Q: The target is the bifunctional 3-phenylpropionate/cinnamic acid dioxygenase ferredoxin subunit from Pseudomonadota.

Target sequence: MAASHLVAKTTEIAEDEAKRVTVGDQQIAIFNLDGTFYATDDVCTHAYASLSEGYIEDGCVECPLHAGLFDIKTGKAKGVPVVEDIKTFPVRVEGEDIYVEV

Starting minibinder sequence: GNPYEGYKTSEEQARVVERLRRKFEGLVRELGLEGDDEVRRAKREVERLLREWQRARTDAEEMEAYRALYRAAKRAINLVRRKD

In silico complex, binder last:
Amino acid sequence: MAASHLVAKTTEIAEDEAKRVTVGDQQIAIFNLDGTFYATDDVCTHAYASLSEGYIEDGCVECPLHAGLFDIKTGKAKGVPVVEDIKTFPVRVEGEDIYVEV
Amino acid sequence: GNPYEGYKTSEEQARVVERLRRKFEGLVRELGLEGDDEVRRAKREVERLLREWQRARTDAEEMEAYRALYRAAKRAINLVRRKD
């Protein structure tokens, strides 16, 4: 059963930006899309790129190394050649506290 | 082969950077910000880092320079978007 972890404050992450957080041995990217927060694995399927550092537009994040796009809400890889989808994690916000289930 | 060796694919990196540069330049023109001091500084920084990337001599230097260039291009776009 996944556990809920306090990972950041909403004020730490501006709209269309992201923050890498660590929960145990998981690197997780927390994204702010128009005031709603989402979480994915931070490590792109290449293992050498951080999605929290990627360019964000239209609800997708671009891998900074190979331009692959991932839908932030669903984790679905978009376009061809298709790489594996990226894992997402449930997010809950209470006040200014962001929690992620891992 | 290994589809996840993107960090070794300089053609892919060049396409990524060029797309971001074109987006930056397009937004600058759309918003009439060619004369804005912050935008001009951001443009010069991106151009400087592009030259640094082109002059890198080792794979490690190339990757470090690419990451700096990518961050600068992203910052330049976001700077212009905030001025909209």
């Amino acid at each position: 059963m996944a556990a809920s972890h306090l990972v950041a404050k909403t004020t730490e992450i501006a709209e269309d930006e992201a923050k890498r957080v660590t929960v145990g041995d998981q690197q997780i990217a927390i994204f702010n899309l128009d005031g709603t927060f989402y979480a994915t694995d931070d490590v792109c399927t290449h293992a050498y790129a951080s999605l929290s550092e990627g360019y964000i537009e239209d609800g997708c994040v671009e891998c900074p190394l190979h331009a692959g796009l991932f839908d932030i809400k669903t984790g679905k890889a978009k376009g061809v050649p298709v790489v594996e989808d990226i894992k997402t994690f449930p997010v809950r916000v209470e006040g200014e506290d962001i929690y992620v289930e891992v | 082969g290994n589809p996840y060796e993107g960090y070794k694919t300089s053609e892919e990196q060049a396409r990524v950077v060029e797309r971001l540069r074109r987006k930056f330049e397009g937004l600058v023109r759309e918003l009439g910000l060619e004369g804005d001091d912050e935008v001009r500084r951001a443009k010069r920084e991106v151009e400087r880092l592009l030259r640094e990337w082109q002059r890198a001599r080792t794979d490690a230097e190339e990757m470090e320079a690419y990451r700096a260039l990518y961050r600068a291009a992203k910052r330049a776009i976001n700077l212009v978007r905030r001025k909209d």

A: All structures and binding outcomes here are computational predictions, and none has been measured.

Q: What does R81->F do in the binder's third helix?

A: It is predicted to weaken binding greatly. The arginine forms a salt bridge with target D16 and a hydrogen bond to the backbone of target I56. Phenylalanine can make neither, and the variant cannot be placed reliably on the target.

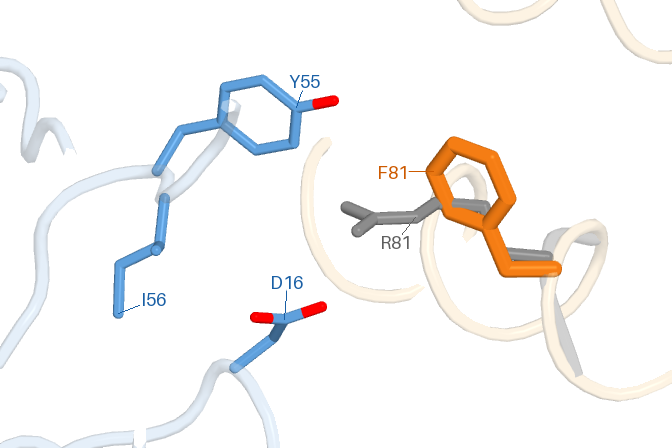
R81->F laid onto the earlier design's pose, with the old side chain gray, the new one orange and target D16, Y55 and I56 blue. Dashes in these pictures mark polar contacts in a single prediction; the text goes by what most predictions agree on, which may be fewer bonds.

Q: What about K23->E in the first helix?

A: Predicted binding is reduced. The lysine rests against target Y55 and pairs with target E57. The variant's position is uncertain, but reversing the charge plausibly turns that attraction into repulsion.

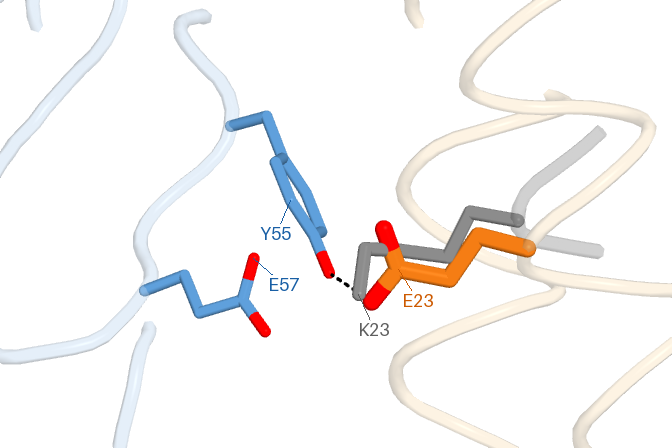
K23->E beside target Y55 and E57.

Q: And Y70->L in the third helix?

A: This variant is predicted to bind more weakly. The tyrosine lies against target G54 and P64, with hydrogen bonds to target E62 and the Y55 backbone. Leucine has neither ring nor hydroxyl, and no dependable bound arrangement emerges.

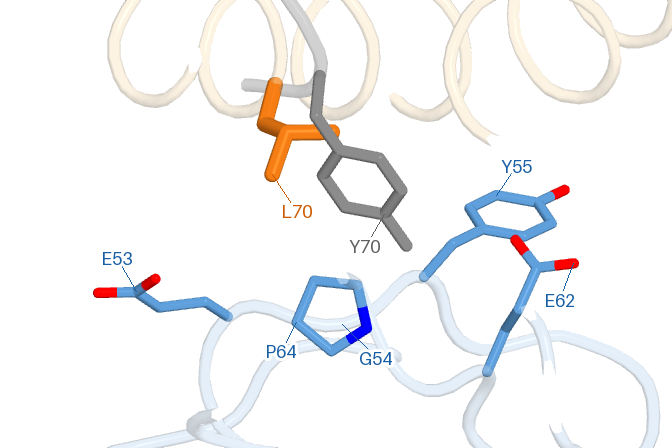
Y70->L with target G54, Y55, E62 and P64.

Q: How does Y70->R fare?

A: It is predicted to diminish binding sharply, leaving the binder's placement unresolved. Arginine could in principle pair with target E62, but its flexible chain may be a poor substitute for a ring against target G54 and P64.

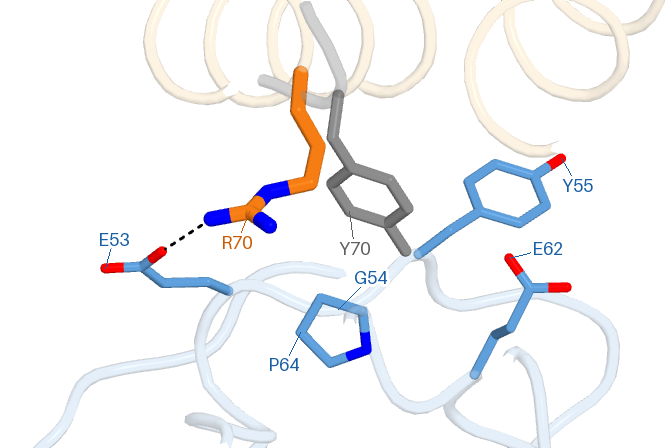
Y70->R with target G54, Y55, E62 and P64.

Q: Further along that helix, what does I77->Y do?

A: Predicted binding falls. Isoleucine makes a hydrophobic contact with target Y55. A larger ring may fit that spot poorly, though the modelled complex is too uncertain to show it.

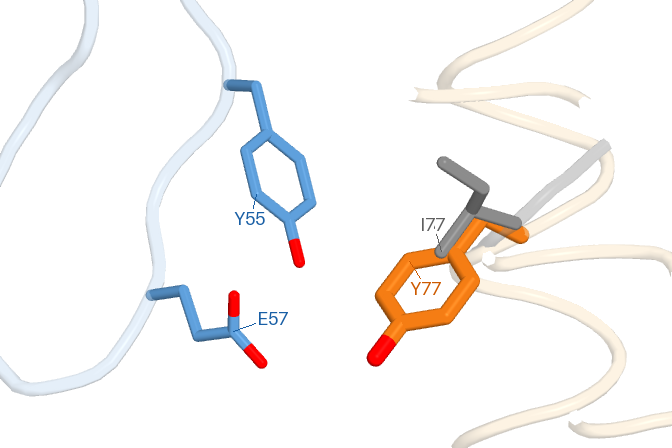
I77->Y near target Y55 and E57.

Q: And the neighbouring mutation, N78->V?

A: Predicted binding is essentially unchanged. Asparagine only grazes target Y55 and valine makes no lasting contact, so little is lost or gained. The starting sequence remains the best design so far.

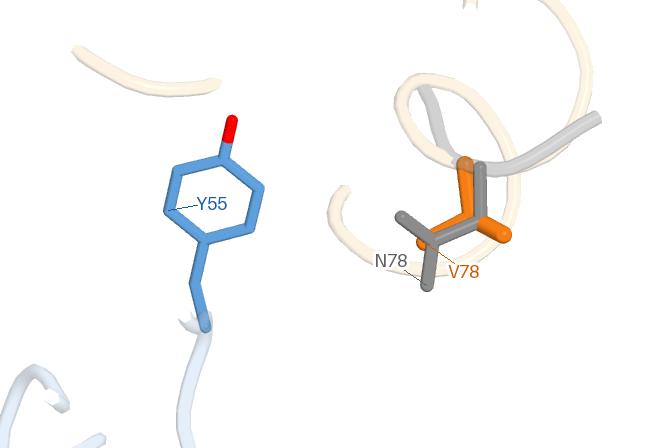
N78->V near target Y55.

Q: What happens with K74->V, also in the third helix?

A: It is predicted to boost binding greatly. Lysine touches target E53 and Y55 and hydrogen-bonds to the E53 backbone, while valine keeps only the Y55 contact. A compact hydrophobic group may suit that aromatic surface better than a long charged one. Elsewhere, binder N78 reaches target E17, binder K23 leaves target Y55, and binder R81 loses its salt bridge to target D16. V74 is carried forward.

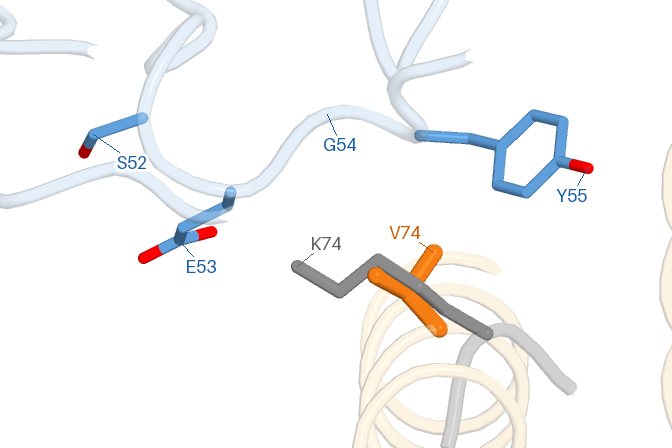
K74->V with target E53, G54 and Y55.

Q: On that design, what does R67->W do in the same helix?

A: The mutation is predicted to weaken binding. It trades a salt bridge with target E53 for contacts with target A49, P64 and L65. The bulky ring apparently does not fit well enough to repay the exchange.

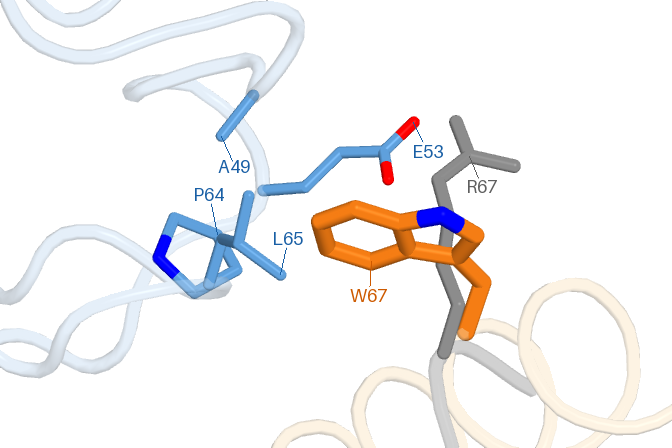
R67->W with target A49, E53, P64 and L65.

Q: What about Y7->N in the binder's opening loop?

A: Predicted binding stays about level. Tyrosine only brushes target H66, and asparagine finds no steady partner, suggesting that the ring contributes little here. Y7 stays.

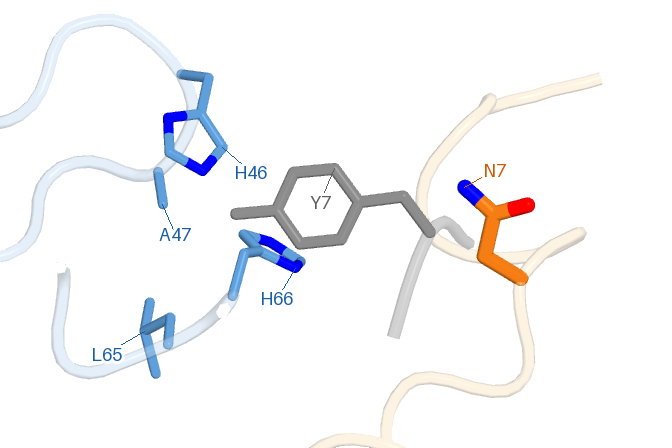
Y7->N near target H46, A47, L65 and H66.

Q: How does Y70->L behave with V74 in place?

A: Predicted binding is greatly reduced, and again the variant has no reliable placement. The mutation removes the tyrosine that covers target G54, E62 and P64 and hydrogen-bonds to target E62 and the Y55 backbone. Leucine seems unable to replace it in either background.

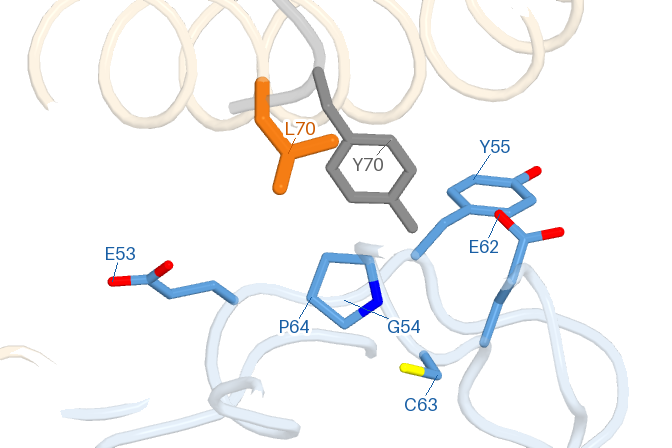
Y70->L among target G54, Y55, E62, C63 and P64.

Q: And Y70->H?

A: It leaves predicted binding about the same. Histidine retains only the contact with target P64. Binder K23 regains target Y55 and binder R81 regains its salt bridge to target D16, while three links disappear: binder R71 to target E53, binder N78 to target E17, and binder R81 to target Y55. These shifts may offset one another, or a modest ring may matter more than the tyrosine's hydrogen bonds. Y70 is retained.

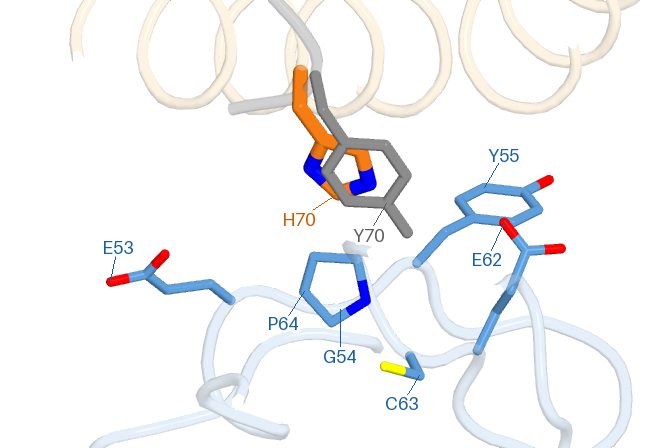
Y70->H among target G54, Y55, E62 and P64.

Q: Back in the loop, what does Y7->L do?

A: Predicted binding is effectively unchanged. Leucine meets target L65 in place of tyrosine's faint contact with target H66. That hydrophobic pairing brings no clear advantage, and the mutation is not kept.

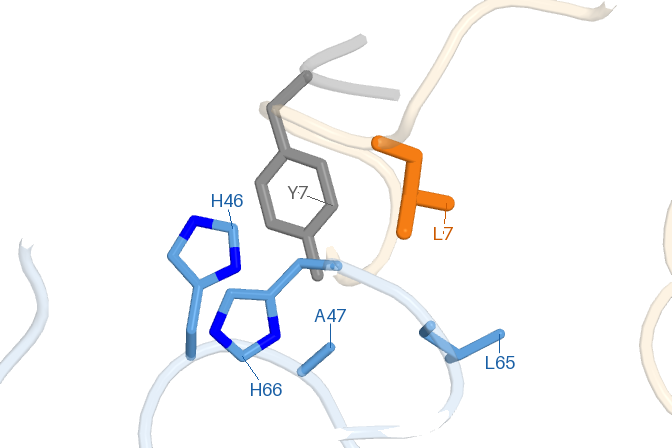
Y7->L near target L65 and H66.

Q: What about K8->L next door?

A: This step is predicted to strengthen binding. Lysine hydrogen-bonds to the backbone of target L65, whereas leucine settles against target L65, H66 and A67. Covering that largely nonpolar patch is probably worth more than the lost bond. The best design so far now carries L8 and V74.

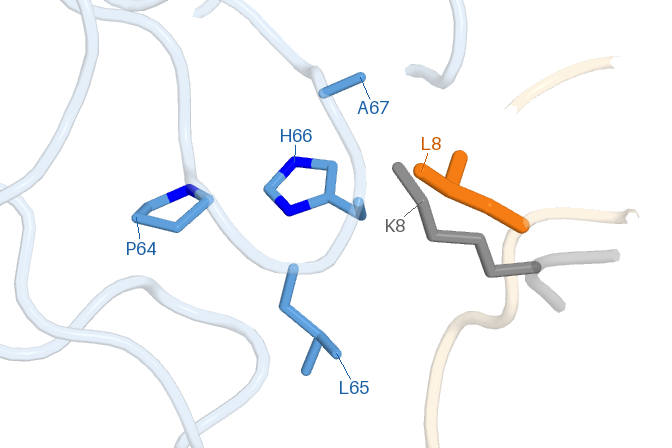
K8->L with target L65, H66 and A67.

Q: How does I77->K compare with that design?

A: It is predicted to bind more weakly. Lysine keeps the contact with target Y55 and adds a hydrogen bond to the target I56 backbone, but binder R81 loses its own bond there. R81 pairs with target D16 instead, binder K23 touches target Y55, and binder R82 leaves target A14. The new bond may merely displace an existing one, while putting a charge where a compact hydrophobic group fits.

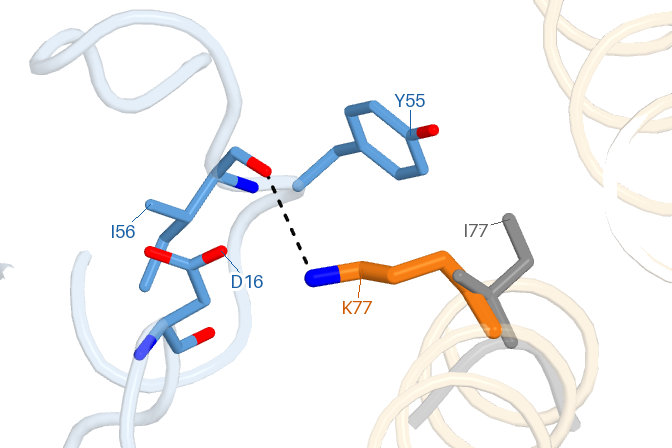
I77->K with target D16, Y55 and I56.

Q: What does R19->Y do in the first helix?

A: Predicted binding drops steeply. Tyrosine contacts target Y55 and hydrogen-bonds to target E57, but the arginine's salt bridge with target E62 is gone. That charge pair appears far more valuable than its replacements.

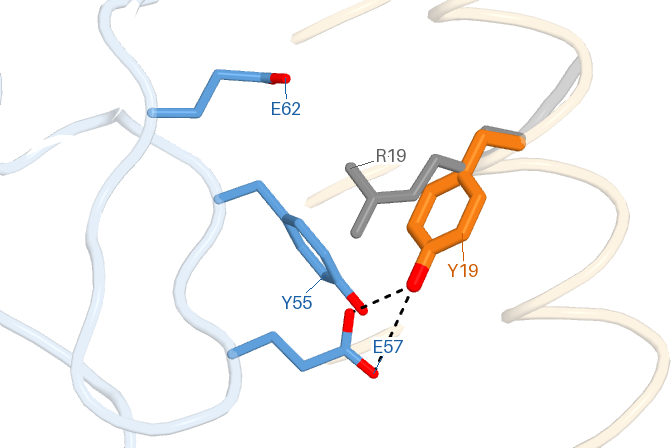
R19->Y with target Y55, E57 and E62.

Q: And Y70->W?

A: It is predicted to diminish binding. Tryptophan spreads across target G54, Y55, E62, C63 and P64, and a hydrogen bond to the target E53 backbone replaces those made by tyrosine. Binder R82 also loses target A14. Despite its broader contact, the larger ring may shift how the helix sits.

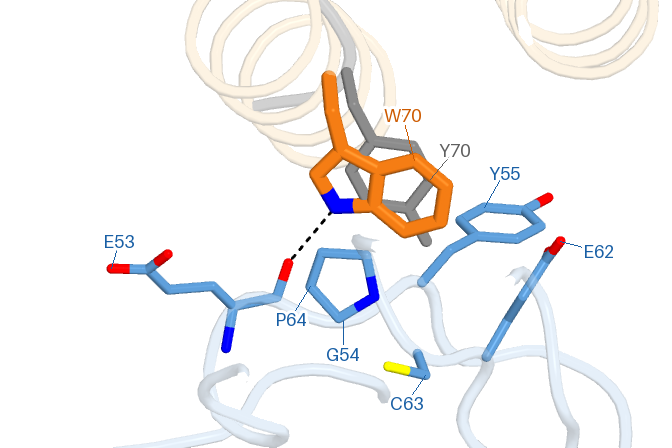
Y70->W among target E53, G54, Y55, E62, C63 and P64.

Q: What happens with R81->I?

A: The variant is predicted to bind far more weakly, with no trustworthy bound position. In the best design so far, arginine hydrogen-bonds to the target I56 backbone. Isoleucine, like phenylalanine, has no side-chain donor, which suggests that this site needs a long polar group.

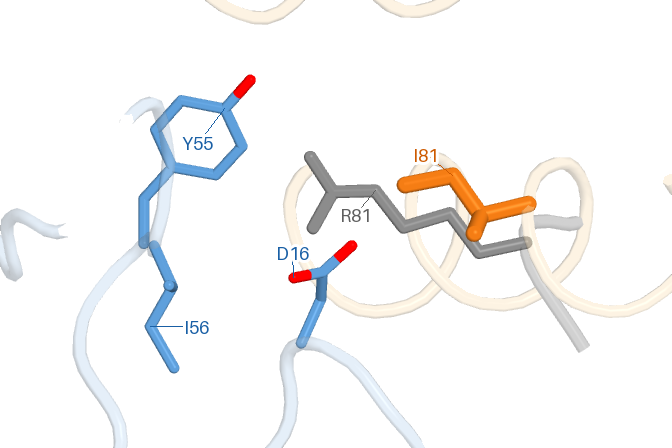
R81->I near target D16, Y55 and I56.

Q: How about V74->L?

A: Predicted binding is reduced. Leucine extends beyond target Y55 to E53 and G54, but binder L8 loses target L65 and binder R82 loses target A14. The extra length may nudge the binder enough to loosen distant contacts, and V74 stays.

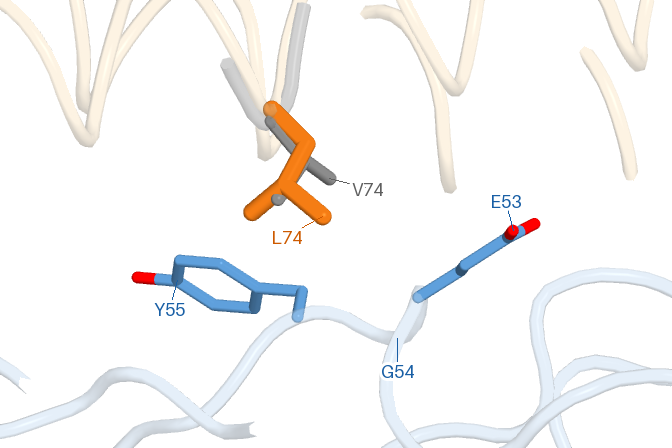
V74->L with target E53, G54 and Y55.

Q: What does R67->L do?

A: Predicted binding is improved. In the best design so far, the arginine only skims target Y48 and L65. Leucine nestles against target P64 and L65, and binder M63 also gains contact with L65. Tryptophan reaches this patch too, in an earlier background, so the benefit probably depends on size as well as hydrophobicity. L67 is kept.

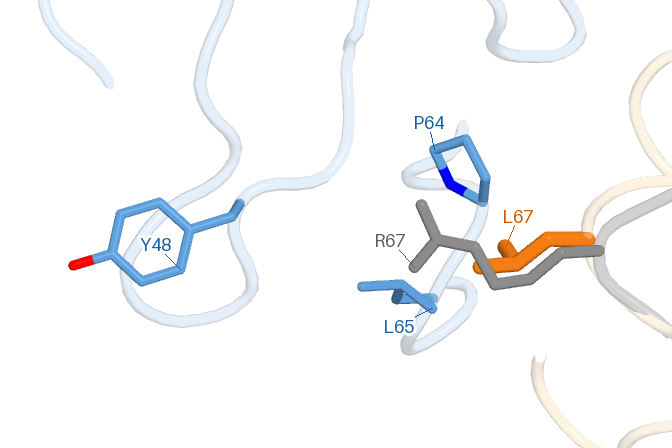
R67->L with target Y48, P64 and L65.

Q: Which design is best overall?

A: The one combining K8->L, R67->L and K74->V, which is predicted to bind much more tightly than the start.

Its sequence: GNPYEGYLTSEEQARVVERLRRKFEGLVRELGLEGDDEVRRAKREVERLLREWQRARTDAEEMEAYLALYRAAVRAINLVRRKD

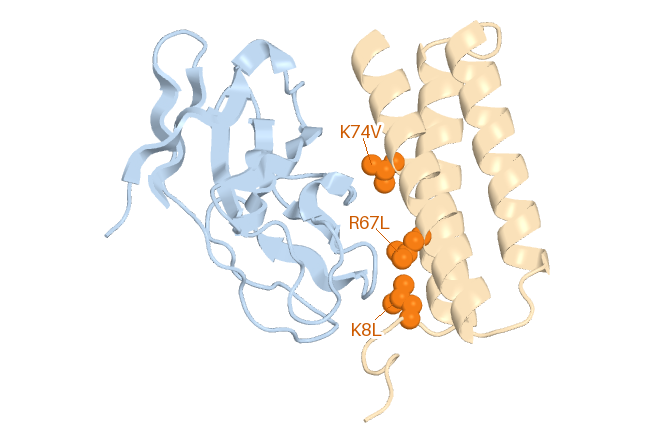
The whole final complex, with the target pale blue, the binder pale orange and the side chains that differ from the start as orange spheres.

Q: What does this target want from a binder?

A: The predictions favor well-sized hydrophobic side chains on two patches. Around target G54 and Y55, these are binder V74 and I77, accompanied by L20. Along target P64 to A67, they are binder L8 and L67, accompanied by M63. Between the patches, binder position 70 suits a moderate aromatic ring, either tyrosine or histidine.

They also favor long, positively charged side chains around those patches: binder R19 for target E62, binder K23 for target E57, and binder R81 for the target I56 backbone. Binder positions 7 and 78 tolerate the substitutions tried.

Predicted binding suffers when those basic residues are replaced, when binder position 70 loses its ring, or when lysine sits at 74 or 77. Extra bulk is also disfavored, as with tryptophan at 67 or 70, leucine at 74 and tyrosine at 77, even where the larger side chain touches more of the target.